The target was lysophospholipase L1 from Bacteroidota, and the sequence used may represent a single domain of the protein.

Target sequence: MIKQLKGTALLIAMGFSAMAQTIDSTYDNGHYKDRQALFASLPQQKHAIVFLGNSITEAGKWNEILPGLPVQNRGISGDNSFGVLARLPQIVQAKPAKIFLLIGVNDLKREVPANVIINNCERMLSMIKAGSPRTKVYVQSILPVNDTILIEPFKKVTNANVALVNKAYEQLAKQYGYNFVNLHEPFADAKGQLKRAETPDGLHLKVSSYPAWVNYLRSKKYL

Starting binder, a miniprotein of 64 residues: MDPALKYFVKNITLYIADFNQKVEDLKNAGGEDEPFAARRAFNALDDVVDFAAMSKNVYEASQK

Predicted structure:
């Protein structure tokens, strides 16, 4: 009777839990907490230029490449759209001048459905528009991967799914009166792969590739 | 110590701690929770590998 009752409750709970549990929306690991504590300890900056995203953002030496600008590195390695959304209120409250948003590849790594990723991005843009309407937002394309050398944790990320999400990101940026930044222009090869010369592992950029990113943003007059 | 190595040492221990916690959660998971606890543990392992790859890249670049 107890086993049969647990089996019945499991089937009903699996119905609800399978729908909720097919998405691993977790983000709040030790590194995330440590980075958030660091950010909370830093003095406020007027008119900040926030680079917001995951490991690709965290690895950028933005202050060295953009000397004299009030840049803030708000990258957190491993972060996903759920984690960015959760910490966005604090960023919006500071009323930054600009946000350069790059997020979604870690969602794709976990096989989060594209519509969930897109919905989270819309929630971010809505929150920024409501809480800091003068902030200029630059929704950056998720970078392509190079699937010929892609490291194991990212083998489930496909350029087809990257392109699907990026198409929606472009539409969302337009809907909110924000800018879409097509990072495929500087970083994709003719086959749509992340340029082999710019990546050591098919996912991350080489540190030496970040000046080209900044130069591209300058060529568009975004910096 | 090289700043890139200091950053690696500090943060890799945080990723490993999260992975260890997810493994403990899996050990204690039962029934309907087990597949989700397993997924979280494997995702935490992937996060360790991801951070290690990124941090190694940063360190090697600093040696040139």

The site combined helices and loops. Binder helix 1 lay against target Asn29 to Asp34, Glu58 and Ser77. Helix 2 ran from target Thr22 and Asp24, past the basic pair Lys109 and Arg110 and the nonpolar Pro153 and Phe154, to His204 and Val207.

All structures and changes in binding were computed, not measured. Each mutant was compared with the template, meaning the best design up to that point, initially the starting binder. Every substitution was in the binder.

## Mutant 1: positions 43 and 46

Helix 2 received tyrosine in place of Asn43 and methionine in place of Asp46. Asn43 had hydrogen-bonded to target Asp24 and rested against Arg110, while Asp46 had touched target Pro153. The predicted consequence for complex formation was a loss. No reliable pose emerged, and the two effects could not be separated.

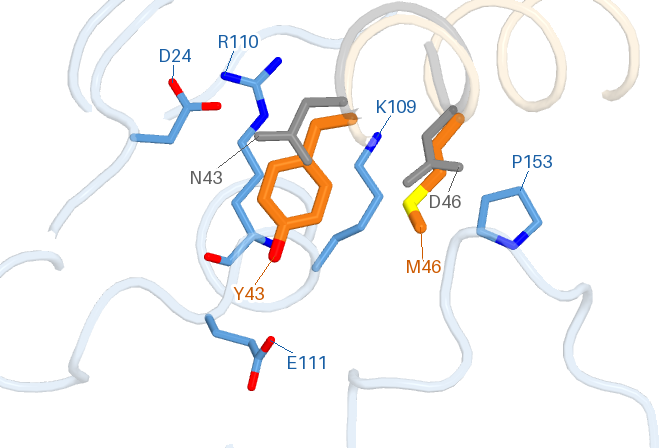
Tyrosine and methionine in place of Asn43 and Asp46, with old side chains gray, new ones orange, and target Asp24, Lys109, Arg110 and Pro153 blue. These views use one predicted model apiece and draw its polar contacts as dashes; some don't hold up in repeat predictions, and the text doesn't count them.

## Mutant 2: positions 43 and 58

Glutamate in place of Asn43, the partner of target Asp24, accompanied lysine in place of Val58, which had grazed target Ala59 and Val207. On this prediction, the pair made binding much weaker. The binder could not be placed with confidence. Repulsion between glutamate and Asp24 was plausible, although the lysine may have contributed.

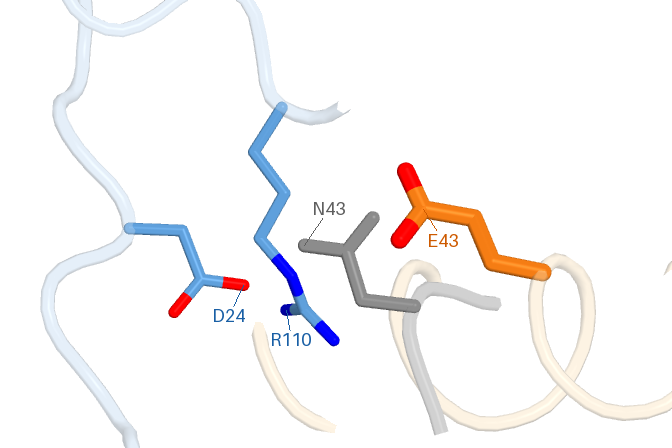
Glutamate in place of Asn43, with target Asp24 and Arg110.

## Mutant 3: position 39

Lysine stood in place of Arg39, a helix 2 residue that had lain against target Thr22 and hydrogen-bonded to its backbone. The substitution was predicted to be about neutral for binding and was not retained. Lysine made less contact but kept the hydrogen bond, suggesting that either donor served.

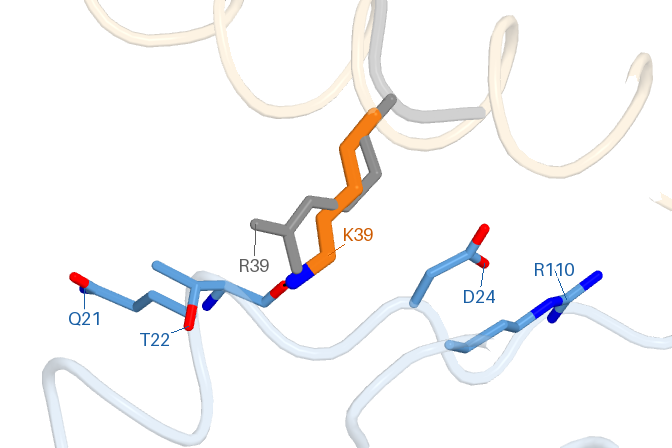
Lysine in place of Arg39, with target Gln21, Thr22, Asp24 and Arg110.

## Mutant 4: position 10

Helix 1 carried leucine in place of Lys10, which had formed a salt bridge with target Asp34. The computed effect was to reduce binding sharply. The pose became uncertain, probably because a hydrocarbon side chain offered the carboxylate neither charge nor a hydrogen bond.

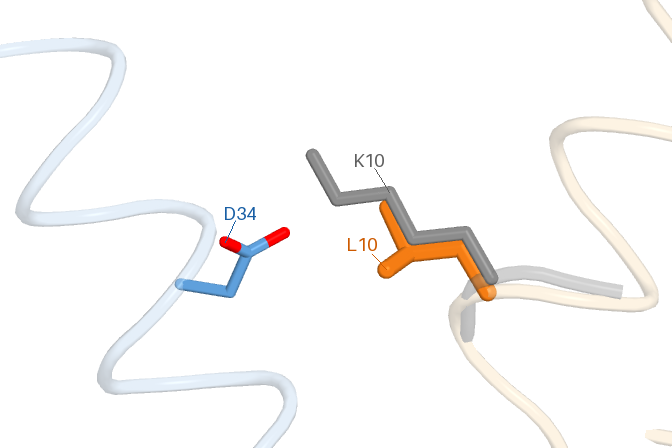
Leucine in place of Lys10, with target Asp34.

## Mutant 5: position 43

Tryptophan was put in place of Asn43, which had contacted target Asp24 and Arg110. Against the template, this mutant lost on predicted affinity. It gave no dependable pose. Like tyrosine earlier, the large ring may have been unable to reproduce the hydrogen bond of a compact amide.

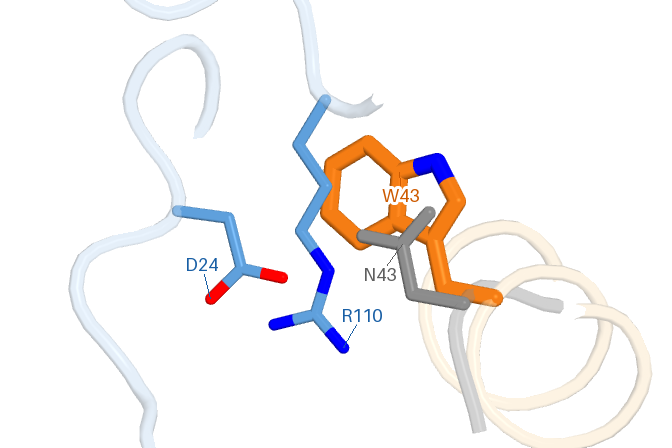
Tryptophan in place of Asn43, with target Asp24 and Arg110.

## Mutant 6: position 15

Helix 1 received phenylalanine in place of Tyr15, which had leaned on target His31 and hydrogen-bonded to the backbone of Ser77. The modelled result was a gain in binding, and this mutant became the template. Phenylalanine packed against both His31 and Ser77. The hydroxyl's hydrogen bond may not have repaid the cost of removing that group from water.

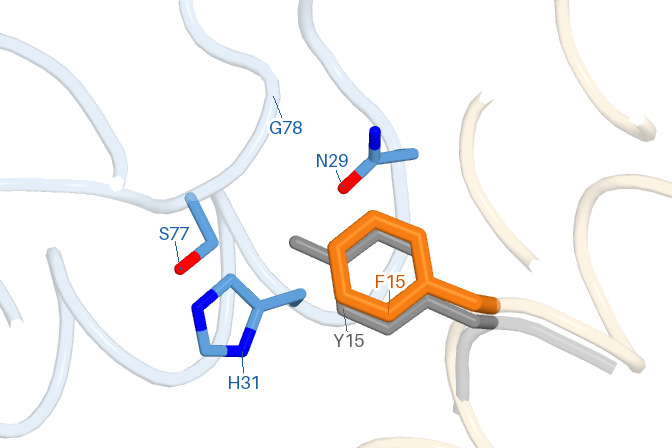
Phenylalanine in place of Tyr15, with target Asn29, His31, Ser77 and Gly78.

## Mutant 7: positions 39 and 43

Lysine in place of Arg39 was combined with glutamate in place of Asn43. The original residues had hydrogen-bonded to target Thr22 and Asp24, respectively. Binding was predicted to be much weaker, and the geometry was unresolved. Because the lysine alone had been neutral on the previous template, suspicion fell on the glutamate.

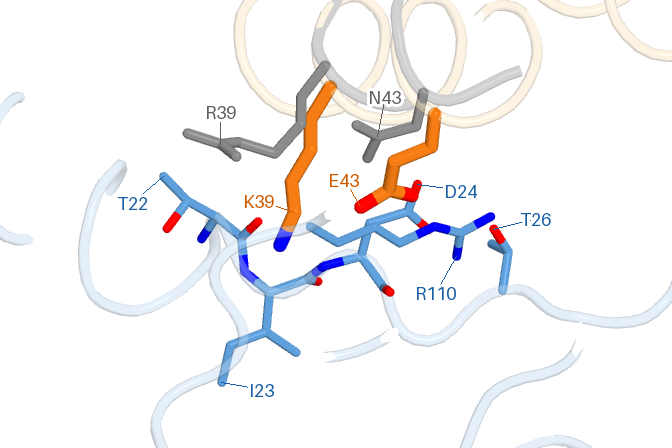
Lysine and glutamate in place of Arg39 and Asn43, laid onto the template's pose, with target Thr22, Asp24 and Arg110.

## Mutant 8: positions 10 and 61

This mutant had asparagine in place of Lys10, the partner of target Asp34, and leucine in place of Ala61, which had touched target Val207. Together they were expected to be highly detrimental to binding. No trustworthy pose was obtained. Loss of the salt bridge would fit the earlier result at position 10, but either substitution could have contributed.

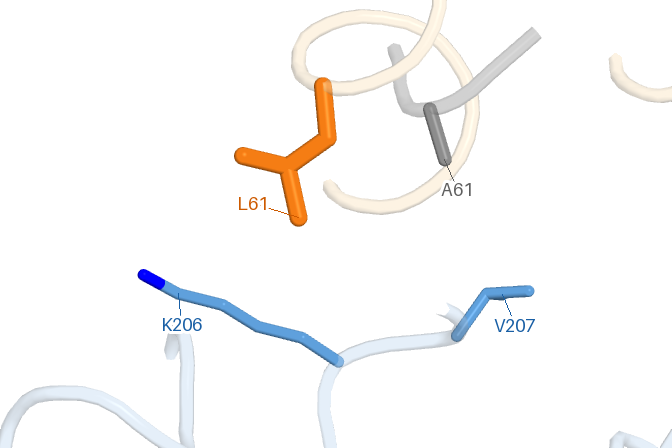
Leucine in place of Ala61, with target Lys206 and Val207.

## Mutant 9: position 61

Leucine in place of Ala61 was examined alone, where the end of helix 2 met target Val207. Its effect was to reduce predicted binding, though less than the double substitution had. Leucine only brushed Val207, and packing was lost between binder Tyr7 and target Glu58 and between binder Met54 and target Ala59. The extra bulk may have shifted the binder.

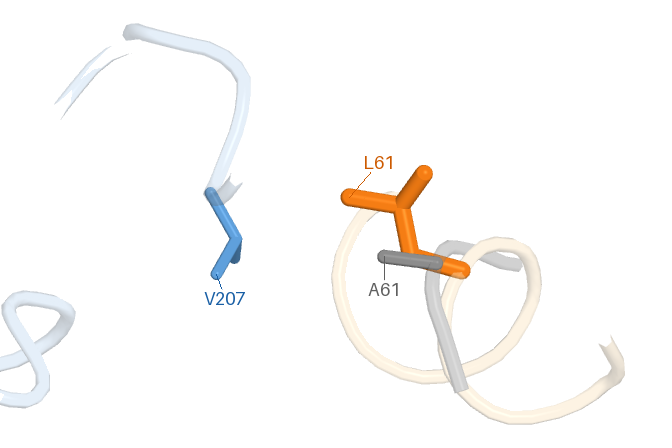
Leucine in place of Ala61, with target Val207.

## Mutant 10: position 18

Helix 1 carried leucine in place of Asp18, which had rested against target Asn29. The mutant lost heavily to the template on computed affinity and had no reliable pose. A polar neighbor may have suited the target's amide, but that contact did not explain the size of the loss.

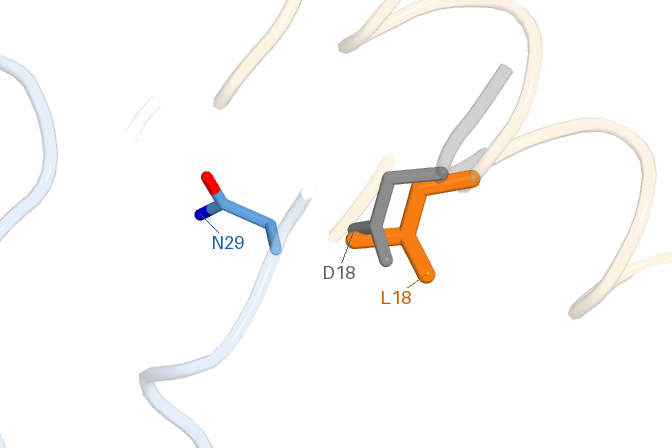
Leucine in place of Asp18, with target Asn29.

## Mutant 11: position 46

Threonine stood in place of Asp46, the neighbor of target Pro153. The predicted consequence for association was a gain, and threonine joined Phe15 in the template. It packed against target Lys109 as well as Pro153. Binder Val58 settled onto target Val207, while binder Asp47 lost its salt bridge to Lys109. Threonine's methyl group probably suited the proline ring and the lysine's hydrocarbon stem better than a carboxylate had.

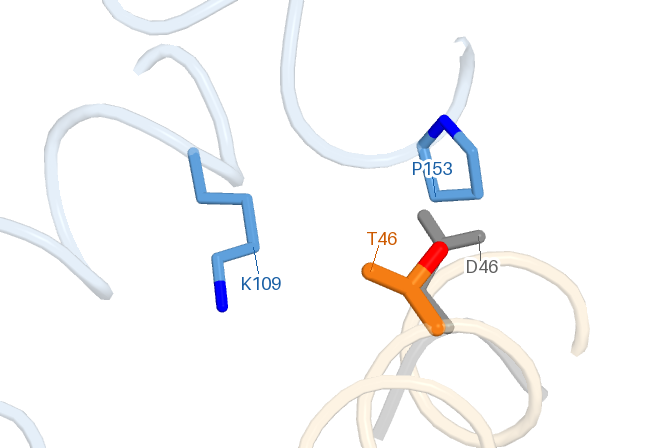
Threonine in place of Asp46, with target Lys109 and Pro153.

## Mutant 12: position 40

Helix 2 received alanine in place of Arg40, which had lain against target Thr26. In the calculation, this made binding far weaker and left the pose uncertain. Truncation presumably removed packing, and perhaps also a useful positive charge near target Asp24.

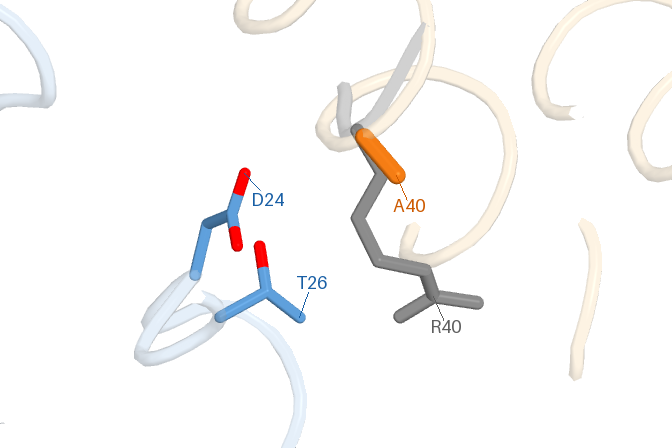
Alanine in place of Arg40, laid onto the template's pose, with target Asp24 and Thr26.

## Mutant 13: positions 39 and 53

Lysine in place of Arg39, beside target Thr22, was paired with leucine in place of Ala53, which had scarcely reached target Asp201 and His204. The pair was predicted to benefit binding, and both entered the template. Lys39 preserved the contacts with Thr22, while Leu53 and binder Thr46 now met target Phe154. Covering that aromatic ring was the likelier cause, given the lysine's earlier neutrality, although leucine was never examined alone.

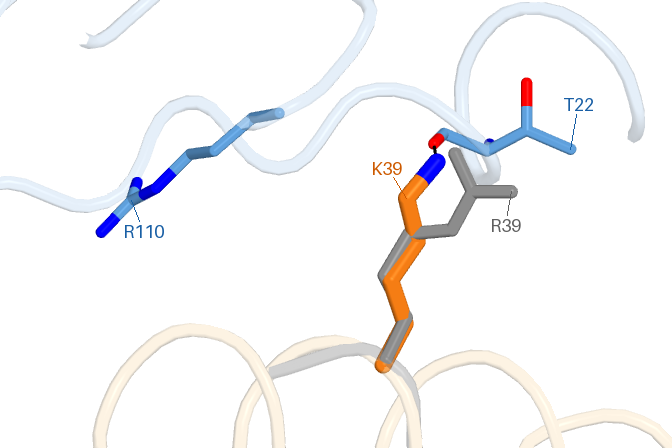
Lysine in place of Arg39, with target Thr22 and Arg110.

## Mutant 14: position 57

Helix 2 carried serine in place of Asn57, which had touched target Pro200 and hydrogen-bonded to the backbone of Leu205. This did essentially nothing to modelled binding, and the template kept asparagine. Serine retained only the Pro200 contact, suggesting that the hydrogen bond contributed little.

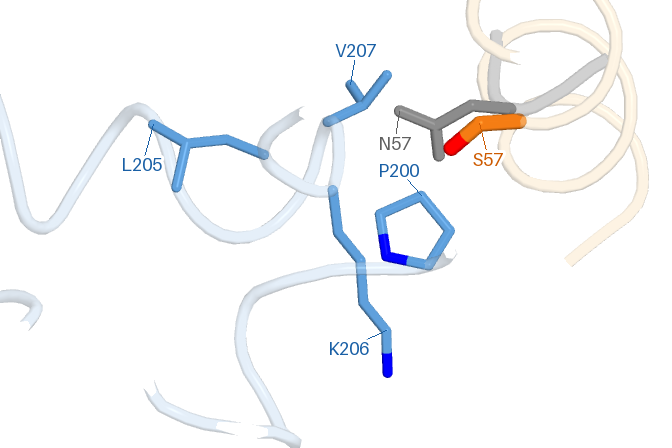
Serine in place of Asn57, with target Pro200, Leu205, Lys206 and Val207.

## Mutant 15: position 43

Glutamate in place of Asn43, next to target Asp24 and Arg110, was now the sole substitution. It lost to the template by a wide margin on predicted affinity, with no dependable pose. Glutamate was thus sufficient for a large loss, probably because it exchanged a hydrogen-bond donor for a longer, negative side chain beside Asp24.

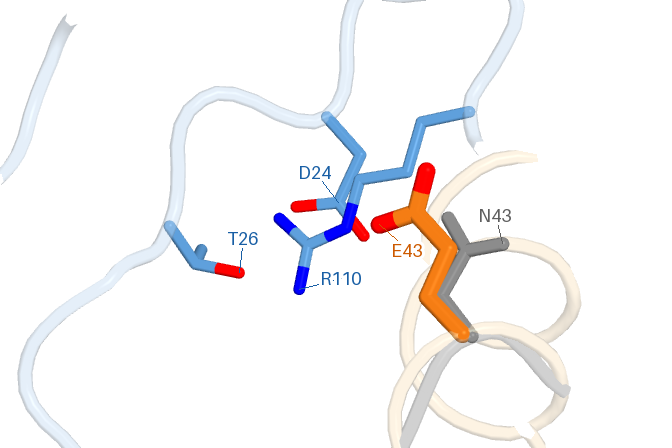
Glutamate in place of Asn43, laid onto the template's pose, with target Asp24, Thr26 and Arg110.

## Mutant 16: position 50

Tyrosine was put in place of Asp50 on helix 2. The aspartate had formed a salt bridge with target Lys109, hydrogen-bonded to His204 and touched Phe154. The computed consequence for binding was a large loss. Yet tyrosine hydrogen-bonded to target Ser55 and packed against it, Gly78, Asn106, Phe154, Leu203 and His204. Binder Thr46 left target Pro153 and hydrogen-bonded to Lys109, binder Asp47 regained its bridge to that lysine, and binder Val49 reached Phe154. These contacts apparently could not replace a short, well-placed carboxylate.

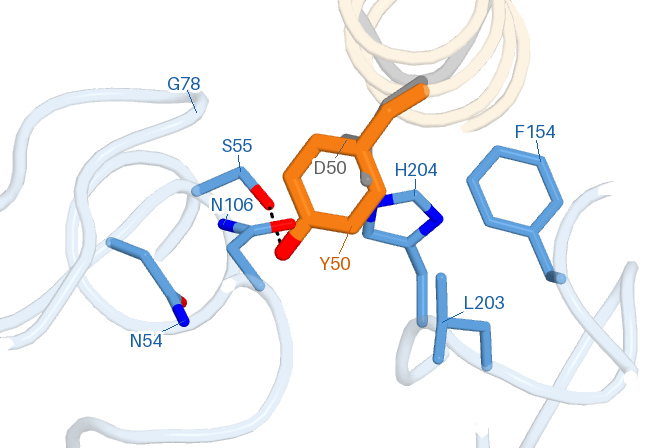
Tyrosine in place of Asp50, with target Ser55, Gly78, Asn106, Phe154, Leu203 and His204.

## The resulting design

Mutant 13 was the best overall, with predicted binding far better than that of the starting binder. It carried Phe15, Lys39, Thr46 and Leu53.

Final sequence: MDPALKYFVKNITLFIADFNQKVEDLKNAGGEDEPFAAKRAFNALTDVVDFALMSKNVYEASQK

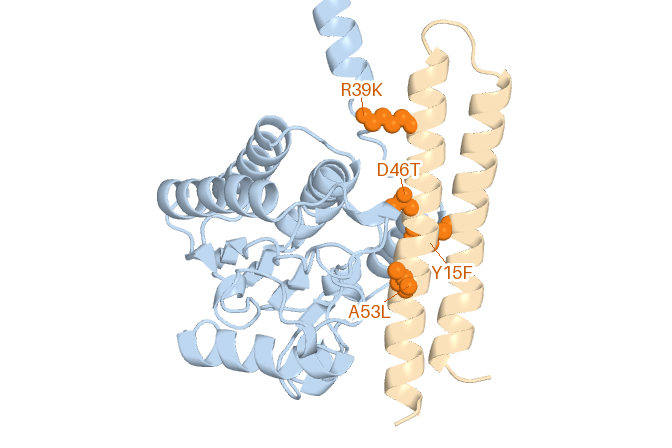
The whole final complex, with the target pale blue, the binder pale orange and side chains differing from the start as orange spheres.

The predictions favored a binder with closely matched polar side chains: Lys10 opposite target Asp34, the small amide of Asn43 at target Asp24, and Asp50 between target Lys109 and His204. They also favored keeping binder Asp18 beside target Asn29, and binder Arg40, which lay against target Asp24 in the final model.

Around these, they favored modest additions of nonpolar character: phenylalanine at 15 against target His31 and Ser77, threonine at 46 against target Lys109, Pro153 and Phe154, and probably leucine at 53 on Phe154. Binder position 39 accepted arginine or lysine, and 57 asparagine or serine, whereas 61 did better with alanine than leucine.

The changes to avoid, on these predictions, were an acid or a large aromatic at 43, loss of charge at 10, leucine at 18, truncation at 40, and tyrosine at 50, despite the wider contact that ring made.